# A nanobody interface with a HicB family antitoxin

## The starting interface

The starting design is a 126-residue nanobody that sits across strands and a helical face of its target, a type II toxin-antitoxin system HicB family antitoxin from Cytophagales. Nothing here is tested at the bench: all structures and effects on binding are computed.

Target sequence (possibly a single domain): MKQATYRVLLRKEPEGVYTAIVPSIPGCVTWGETIEEAIAMAREAAEGCLEVYAEKGIPIDDDSETFEYSINLPVAPLTDQAA

Starting nanobody: EVQLQASGGGLVQAGGSLRLSCAASGRTFRIYLSAWFRQAPGKEREFVTAINSETGITSYTDSVKGRFTISRDNAKNTVYLEMNSLKPEDTAVYYCATSQIFMTEFMESRALYQYWGQGTQVTVSS

The two are predicted to dock like this:
């Protein structure tokens, strides 16, 4: 069985938990109470989702050819939120 | 983690009804999928029904459509299975299962479910 690489994106939620998304695996979204837990839950979720897609014969590419950049943009403040 | 407690099983005559409950405790912030599976003696555990708590989308195995209804009370973290028109073929241990994985397709796949209850026995006499 070959190793595959998948990115995990984390977002801190207002409720104090972290949403974890595995962008290259459709529907693979979960959460954890800490960054470490969210990563662990994402691994478990990815393993389950990949098993389902394999059972269904649906190919899923990993992130070995994925390139990622961040850009900074000026944005206008939302006037309705300032009193 | 998540602990699941299934209840409501019992002995019933064919044509009867039962309502199963599965209460979740522990890490229950968001449970996206809830499902019922069943296992008859000498058989593999099989999918019965599932619900996605965010979308309300449900899935049913063909043999129970029109007879079984899944529902969820999100405030109580409890999923229900209302079983009507029961047949001897429905005799099995019924297991509830949940997942923090967000999915609206392939909900019948066991690989999606992270947490499992101990099961409750349903026996339907002919």
């Amino acid at each position: 069985m070959k190793q595959a690489t998948y990115r995990v994106l984390l977002r801190k939620e207002p409720e104090g938990v972290y949403t974890a998304i595995v962008p290259s695996i459709p529907g693979c979204v979960t959460w954890g109470e800490t960054i470490e837990e969210a990563i662990a839950m994402a691994r478990e979720a990815a393993e389950g989702c990949l098993e389902v897609y394999a059972e269904k014969g649906i190919p899923i590419d990993d992130d070995s050819e994925t390139f990622e950049y961040s850009i900074n943009l000026p944005v206008a403040p939302l006037t309705d939120q300032a009193a | 983690e998540v602990q699941l407690q299934a209840s409501g099983g019992g002995l019933v005559q064919a044509g009867g009804s039962l309502r199963l409950s599965c209460a979740a405790s522990g890490r229950t912030f968001r449970i996206y999928l809830s499902a019922w599976f069943r296992q008859a003696p000498g058989k593999e555990r099989e999918f019965v029904t599932a619900i996605n708590s965010e979308t309300g989308i449900t899935s049913y195995t063909d043999s129970v459509k029109g007879r079984f209804t899944i529902s969820r009370d999100n405030a109580k973290n409890t999923v229900y299975l209302e079983m009507n028109s029961l047949k001897p073929e429905d005799t099995a241990v019924y297991y509830c299962a949940t997942s923090q994985i967000f999915m609206t397709e392939f909900m019948e796949s066991r690989a999606l479910y992270q947490y499992w209850g101990q099961g409750t026995q349903v026996t339907v006499s002919s």

Numbering is sequential along each chain, with no antibody scheme applied. In CDR1, Arg27 forms a salt bridge with target Glu37, while Phe29 and Arg30 lie against target Trp31. In CDR3, Gln100 and Phe102 hydrogen-bond to the target strand containing Val29, Thr30 and Trp31. The loop also covers the helical face, with Ile101 on target Ala45, Phe106 beside target Val52, and Glu108 paired with target Lys56.

## The helical face and CDR1 contacts

Trial 1, Ala111Pro, is predicted to be harmless, with no real gain, and is not kept. Alanine in this part of CDR3 rests on target Gly48 and Glu51. Proline holds both and reaches target Val52, while binder Gln100 loses its backbone hydrogen bond to target Thr30. The compact ring appears to fit.

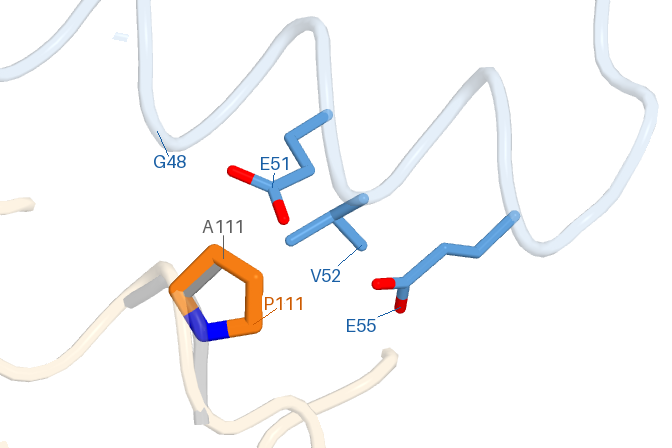
Ala111Pro near target Gly48, Glu51 and Val52, with the old side chain gray, the new one orange and target residues blue. Only one of the repeated predictions is pictured each time, with dashes for its possible hydrogen bonds; some don't hold up in repeat predictions, and the text doesn't count them.

In trial 2, Arg27Val + Phe106Ile + Gln114His scores far below the starting design and yields no reliable pose. Valine cannot form the salt bridge to target Glu37, isoleucine replaces a broad ring, and histidine alters the contact with target Glu44. Any of these could contribute.

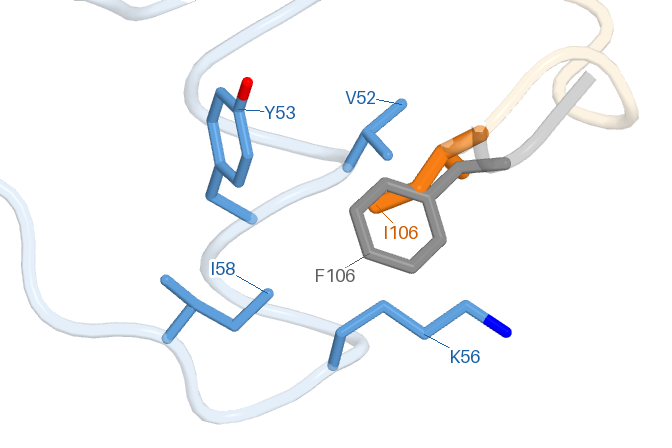
Phe106Ile beside target Val52, Tyr53, Lys56 and Ile58.

With Phe29Ile + Gln100Trp + Met103Lys in trial 3, predicted binding is weaker and the placement uncertain. The edits remove a ring from target Trp31, swap a hydrogen-bonding amide on target Thr30 for a bulky indole, and put a charge where methionine meets target Gly27. Their effects cannot be separated.

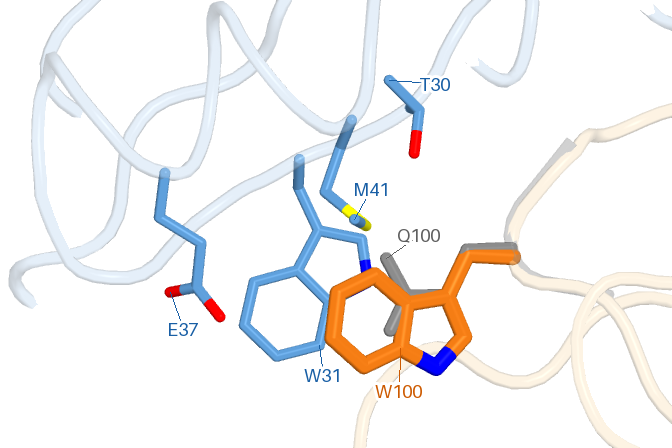
Gln100Trp with target Thr30, Trp31, Glu37 and Met41.

Trial 4, Phe29Tyr + Arg30Asp + Ala111Asp, underperforms badly in silico, leaving no trustworthy pose. Binder Phe29 normally covers target Glu15, Val17 and Trp31. The new aspartates would sit near target Glu15 and Glu51, so charge repulsion is a plausible cause.

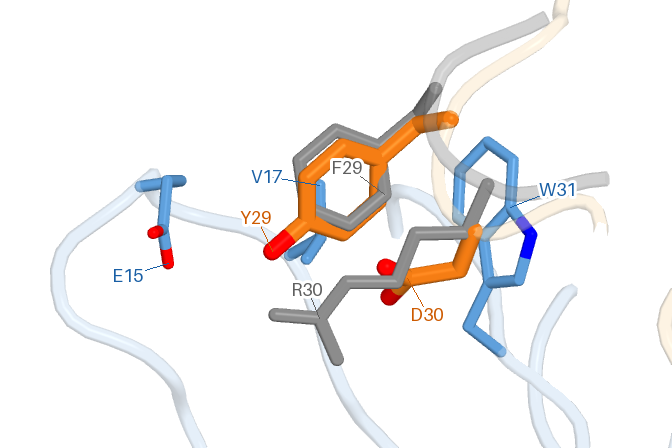
Phe29Tyr + Arg30Asp near target Glu15, Val17 and Trp31.

Ser109Met, in trial 5, leaves predicted binding about the same and is not carried forward. Serine touches target Val52, and the longer methionine extends to target Glu55 and Lys56. Binder Phe102 and Met103 also gain packing on target Val29 and Cys49, respectively. More contact evidently need not improve a design.

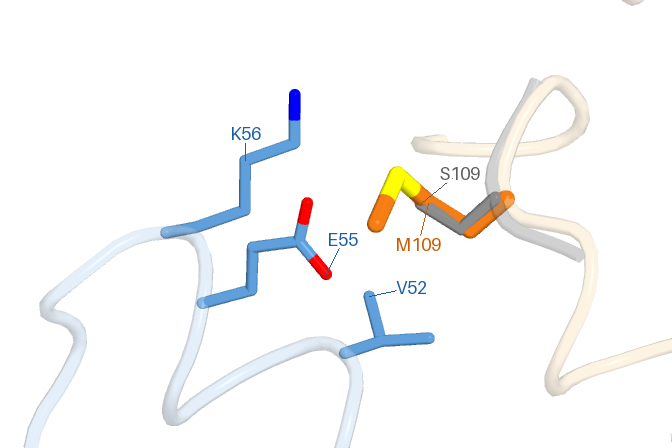
Ser109Met beside target Val52, Glu55 and Lys56.

Trial 6 makes Phe106Val alone, which is predicted to be harmful. Phenylalanine spans target Val52, Tyr53, Lys56 and Ile58, and with valine the nanobody cannot be placed reliably. A short, branched side chain probably covers too little of this largely hydrophobic patch. The starting design remains the best design so far.

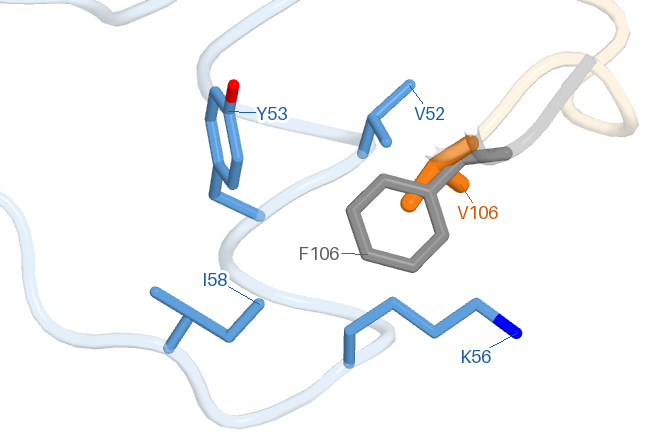
Phe106Val among target Val52, Tyr53, Lys56 and Ile58.

## The strand and helix beneath CDR3

Thr55Ser + Gln100His + Ser109Gly, in trial 7, outperforms the starting design in silico and becomes the best design so far. His100 keeps the backbone hydrogen bond to target Thr30 but gives up glutamine's side-chain bond there. It hydrogen-bonds to target Trp31 and packs on both Trp31 and Met41, which may suit a ring that is also polar.

Binder position 55, in CDR2, makes no lasting contact before or after, and Gly109 only grazes target Val52. Elsewhere, binder Arg30 gains a salt bridge to target Glu15, and binder Met103 and Leu112 reach target Cys49. No single edit can take the credit.

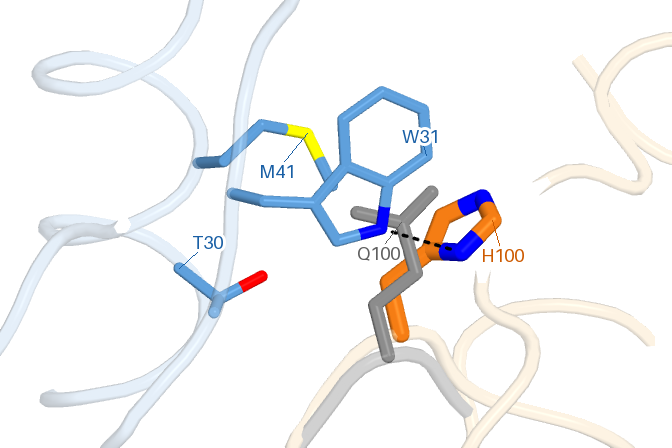
Gln100His with target Thr30, Trp31 and Met41.

After Ala111Val in trial 8, predicted binding is much weaker and no dependable pose emerges. Alanine lies against target Gly48, where the absence of a side chain lets the chains approach closely. Valine's branch may be awkward here, although proline's earlier fit suggests that shape matters more than size alone.

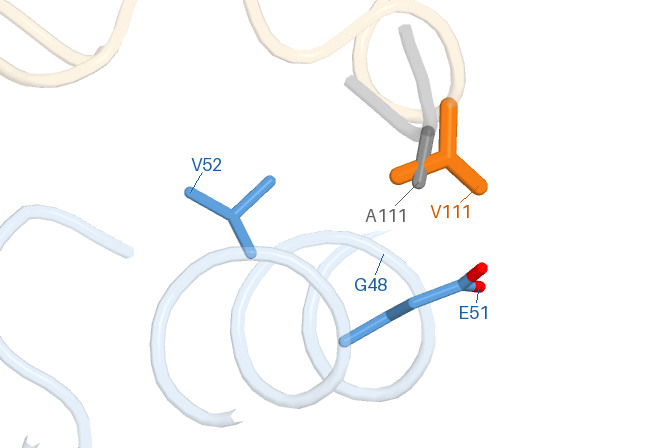
Ala111Val facing target Gly48, Glu51 and Val52.

Trial 9, Ile101Val + Phe102Leu + Ala111Gly, scores far below the best design so far, with its pose unresolved. All three side chains shrink, at contacts with target Ala45, Val29 and Gly48, respectively. Lost packing or a more flexible loop could be responsible, but the trial does not single out an edit.

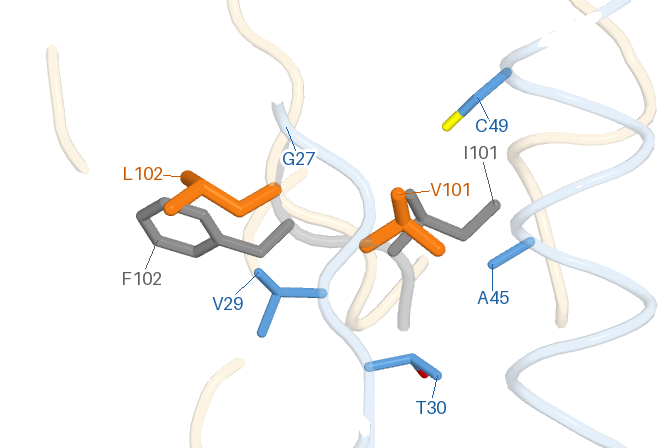
Ile101Val + Phe102Leu near target Val29, Thr30 and Ala45.

In trial 10, Arg30Leu + Ile101Val + Ala111Leu is predicted to be very harmful, and the pose is unreliable. Leucine cannot reproduce arginine's salt bridge to target Glu15 or its hydrogen bond to target Thr19. The other edits trim the side chain on target Ala45 and enlarge the one facing target Gly48.

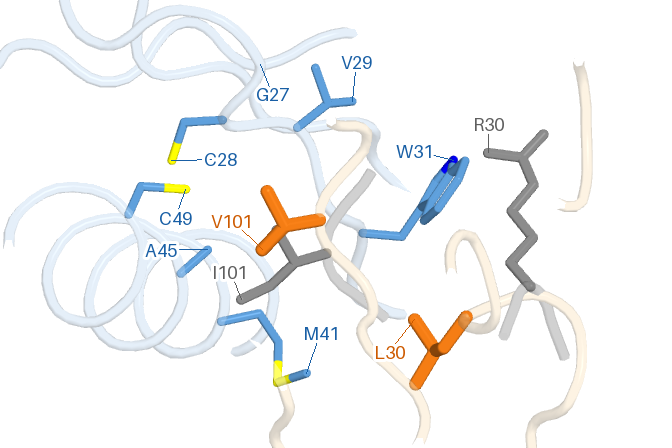
Ile101Val + Arg30Leu with target Val29, Trp31, Met41 and Ala45.

Ile101Glu, the only edit in trial 11, greatly underperforms in silico and gives no credible placement. Isoleucine offers target Ala45 a nonpolar partner. Glutamate would probably bury a negative charge there, close to target Glu44.

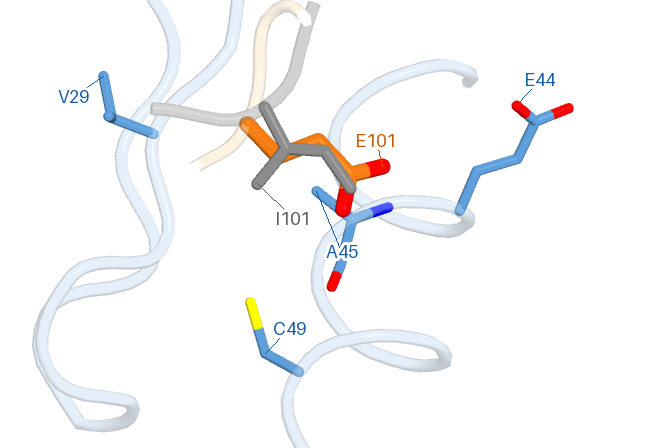
Ile101Glu near target Val29, Glu44, Ala45 and Cys49.

For trial 12, Arg30Tyr + His100Tyr + Ala111Gly, predicted binding is far weaker and the pose doubtful. Arg30 and His100 both hydrogen-bond to and pack on target Trp31, and two tyrosines might crowd it. The charge facing target Glu15 also goes, as does the methyl group on target Gly48.

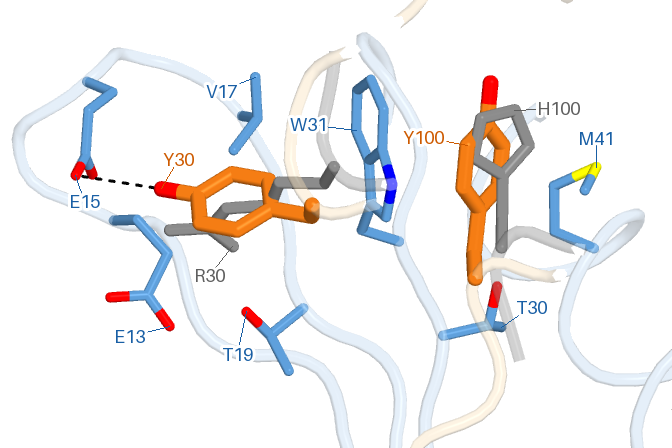
Arg30Tyr + His100Tyr around target Glu15, Thr19, Thr30 and Trp31.

Trial 13, Phe102Leu alone, is predicted to be helpful and gives the new best design so far. Like phenylalanine, leucine packs on target Val29 and pairs with it backbone to backbone. Binder Tyr32 now settles on target Val29, Thr30 and Trp31, perhaps because the smaller side chain leaves room.

The gain comes although binder His100 loses its hydrogen bond to target Trp31 and its contact with target Met41, and binder Gln114 loosens from target Glu44. Trial 9 included this same edit, showing how companion edits can mask a useful one.

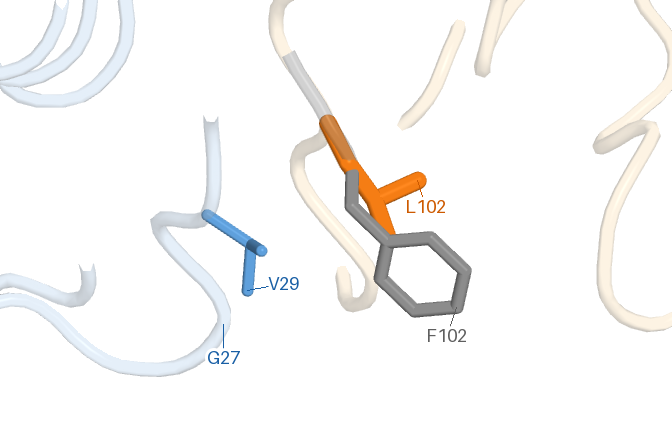
Phe102Leu beside target Gly27 and Val29.

Ile101Val + Met103Val + Gln114Asn, in trial 14, scores well below the best design so far and cannot be placed with confidence. By now Ile101 spans target Met41, Glu44 and Ala45, and Met103 reaches target Cys49, Val52 and Tyr53. Valines probably underfill these spaces, while Gln114 has little contact to lose.

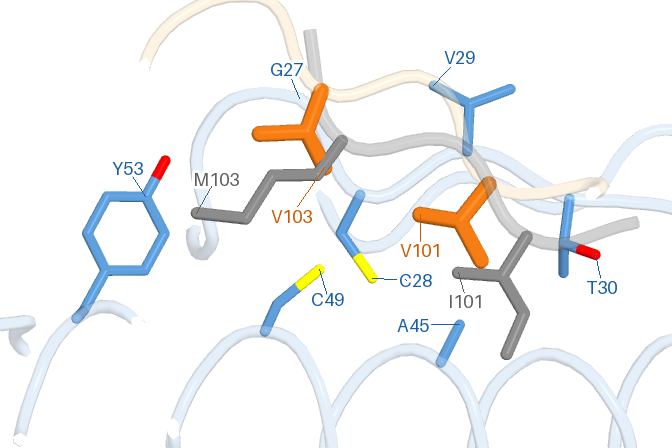
Ile101Val + Met103Val near target Val29, Ala45, Cys49 and Tyr53.

## CDR1 on the strands, CDR3 on the helix

In trial 15, Tyr32Met + Ile57Thr + Glu108Asp makes predicted binding stronger, and all three edits are carried forward. Met32 covers target Val29, Thr30 and Trp31 as tyrosine does, and the shorter Asp108 keeps the salt bridge to target Lys56. Binder position 57, in CDR2, still has no steady contact, and binder Arg30 loses its salt bridge to target Glu15. These contacts do not explain the gain.

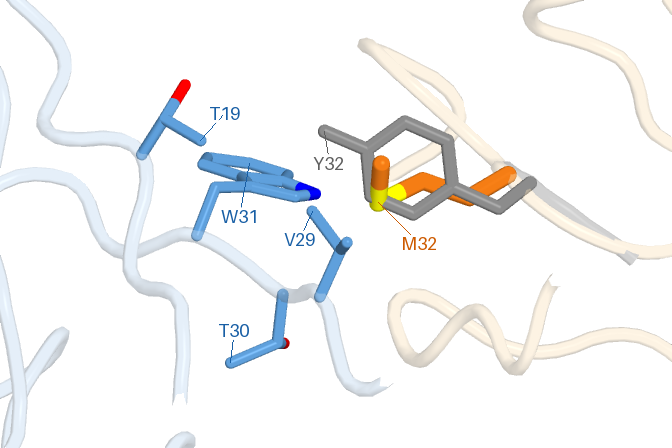
Tyr32Met against target Thr19, Val29, Thr30 and Trp31.

Trial 16, Arg30Tyr + Ile101Val + Gln114Asn, underperforms in silico by a wide margin. Tyr30 stays on target Trp31 and hydrogen-bonds to target Glu37, but loses arginine's bonds to target Thr19 and Trp31. Val101 retains only target Ala45, and CDR1 loses packing at Arg27, Phe29 and Met32. New hydrogen bonds from binder Asn114 and His100 to target Glu44, among other gains, apparently do not compensate.

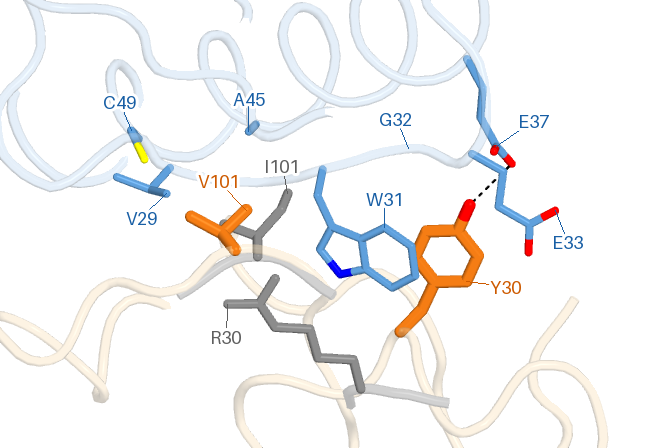
Arg30Tyr + Ile101Val near target Trp31, Glu37 and Ala45, with the previous binder overlaid on the new pose.

Arg27Met + Phe29Leu + Arg30Ser, in trial 17, is predicted to be highly harmful. None of the replacements keeps a steady contact. Gone are the salt bridges from Arg27 to target Glu33 and Glu37, the hydrogen bonds from Arg30, and the packing of all three on target Trp31. Binder Ile101 also slips off target Met41 and Glu44, suggesting that CDR1 helps to seat CDR3.

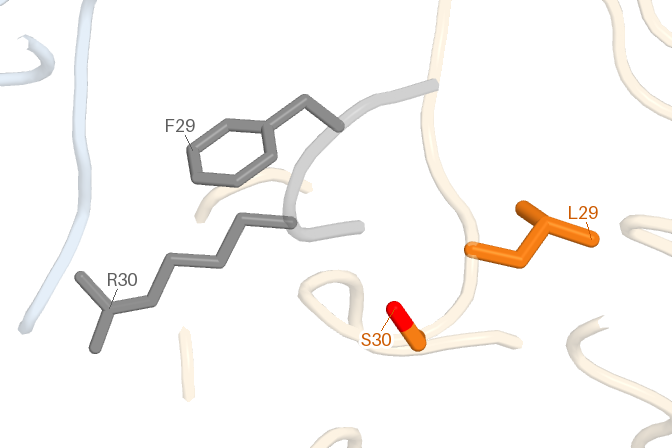
Arg30Ser + Phe29Leu, with the previous binder overlaid on the new pose and no target residues drawn.

Trial 18, Phe106Thr + Asp108Ser + Ala111Val, scores below the best design so far. Thr106 touches only target Lys56, abandoning target Val52, Tyr53 and Ile58, and Ser108 loses the salt bridge. Both losses are plausible causes. Val111 still rests on target Gly48 and Glu51, so its result in trial 8 is unlikely to reflect an absolute lack of room.

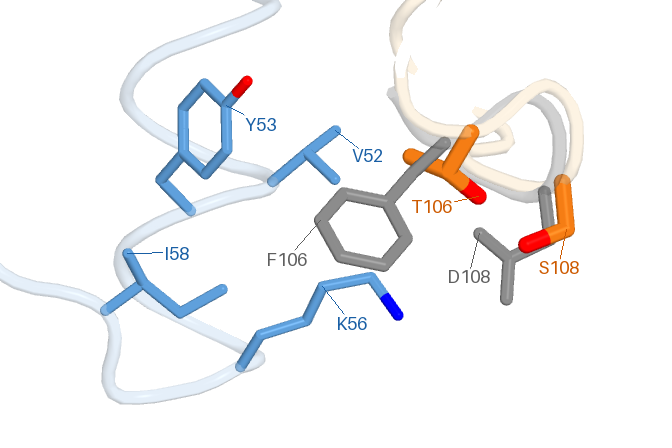
Phe106Thr + Asp108Ser beside target Val52, Tyr53, Lys56 and Ile58.

With Ile101Trp + Thr104Leu + Phe106Tyr in trial 19, predicted binding is much weaker. Trp101 keeps target Glu44 and Ala45 but trades target Met41 for Thr30. Leu104 preserves the backbone pairing with target Gly27 and adds packing on target Val29. Tyr106 loses target Val52, and binder Glu105 leaves target Tyr53. The larger side chains may shift CDR3 on the helix, though none is tested alone.

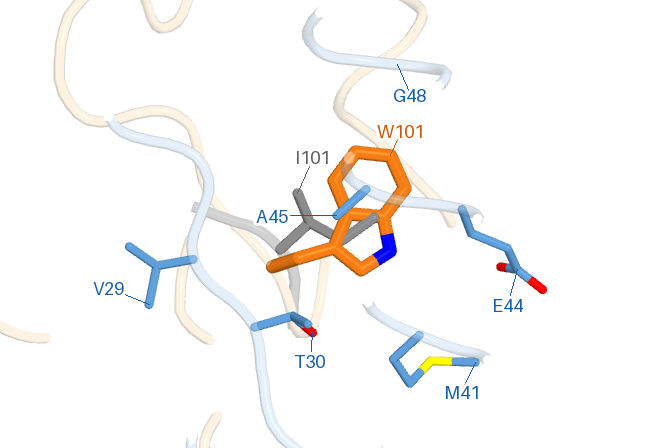
Ile101Trp among target Thr30, Met41, Glu44 and Ala45.

## The resulting complex

The best design overall comes from trial 15 and carries Tyr32Met + Thr55Ser + Ile57Thr + Gln100His + Phe102Leu + Glu108Asp + Ser109Gly. It scores far above the starting design, and its interface is predicted with confidence.

Final nanobody: EVQLQASGGGLVQAGGSLRLSCAASGRTFRIMLSAWFRQAPGKEREFVTAINSESGTTSYTDSVKGRFTISRDNAKNTVYLEMNSLKPEDTAVYYCATSHILMTEFMDGRALYQYWGQGTQVTVSS

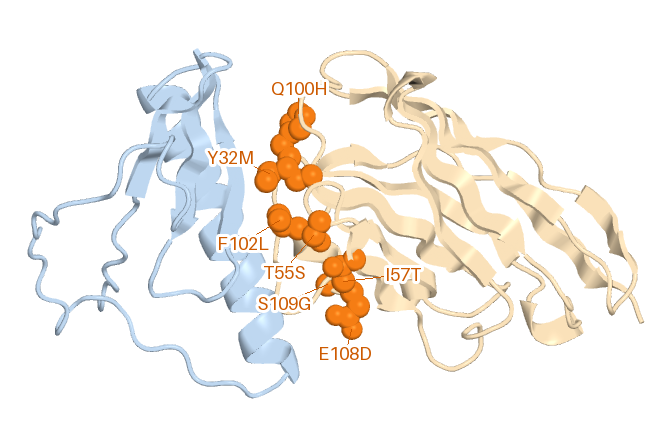
The whole final complex, with the target pale blue, the binder pale orange and side chains that differ from the start as orange spheres.

## What this target wants from a binder

Along the target's strand and adjoining loop, the predictions favor backbone pairing from binder positions 100, 102 and 104 to target Thr30, Val29 and Gly27. Leucine is preferred to phenylalanine at 102. Binder His100 and Met32 pack alongside, although each arrives with other edits.

Around target Trp31, the predictions favor keeping CDR1's aromatic Phe29 and its long, basic Arg27 and Arg30. These combine packing with salt bridges to target Glu33 and Glu37 and a hydrogen bond to target Thr19. The evidence here comes only from combined edits.

On the helical face, they favor nonpolar binder side chains of suitable shape: isoleucine at 101, methionine at 103, phenylalanine at 106, leucine at 112, and alanine or proline at 111. An acidic residue at binder position 108 complements target Lys56, while 109 is tolerant.

The clearest edits to avoid are glutamate at binder position 101 and valine at 106 or 111, each predicted to weaken binding on its own. Every combination that shortens Ile101 or replaces Arg30 also scores far below the design it is made from.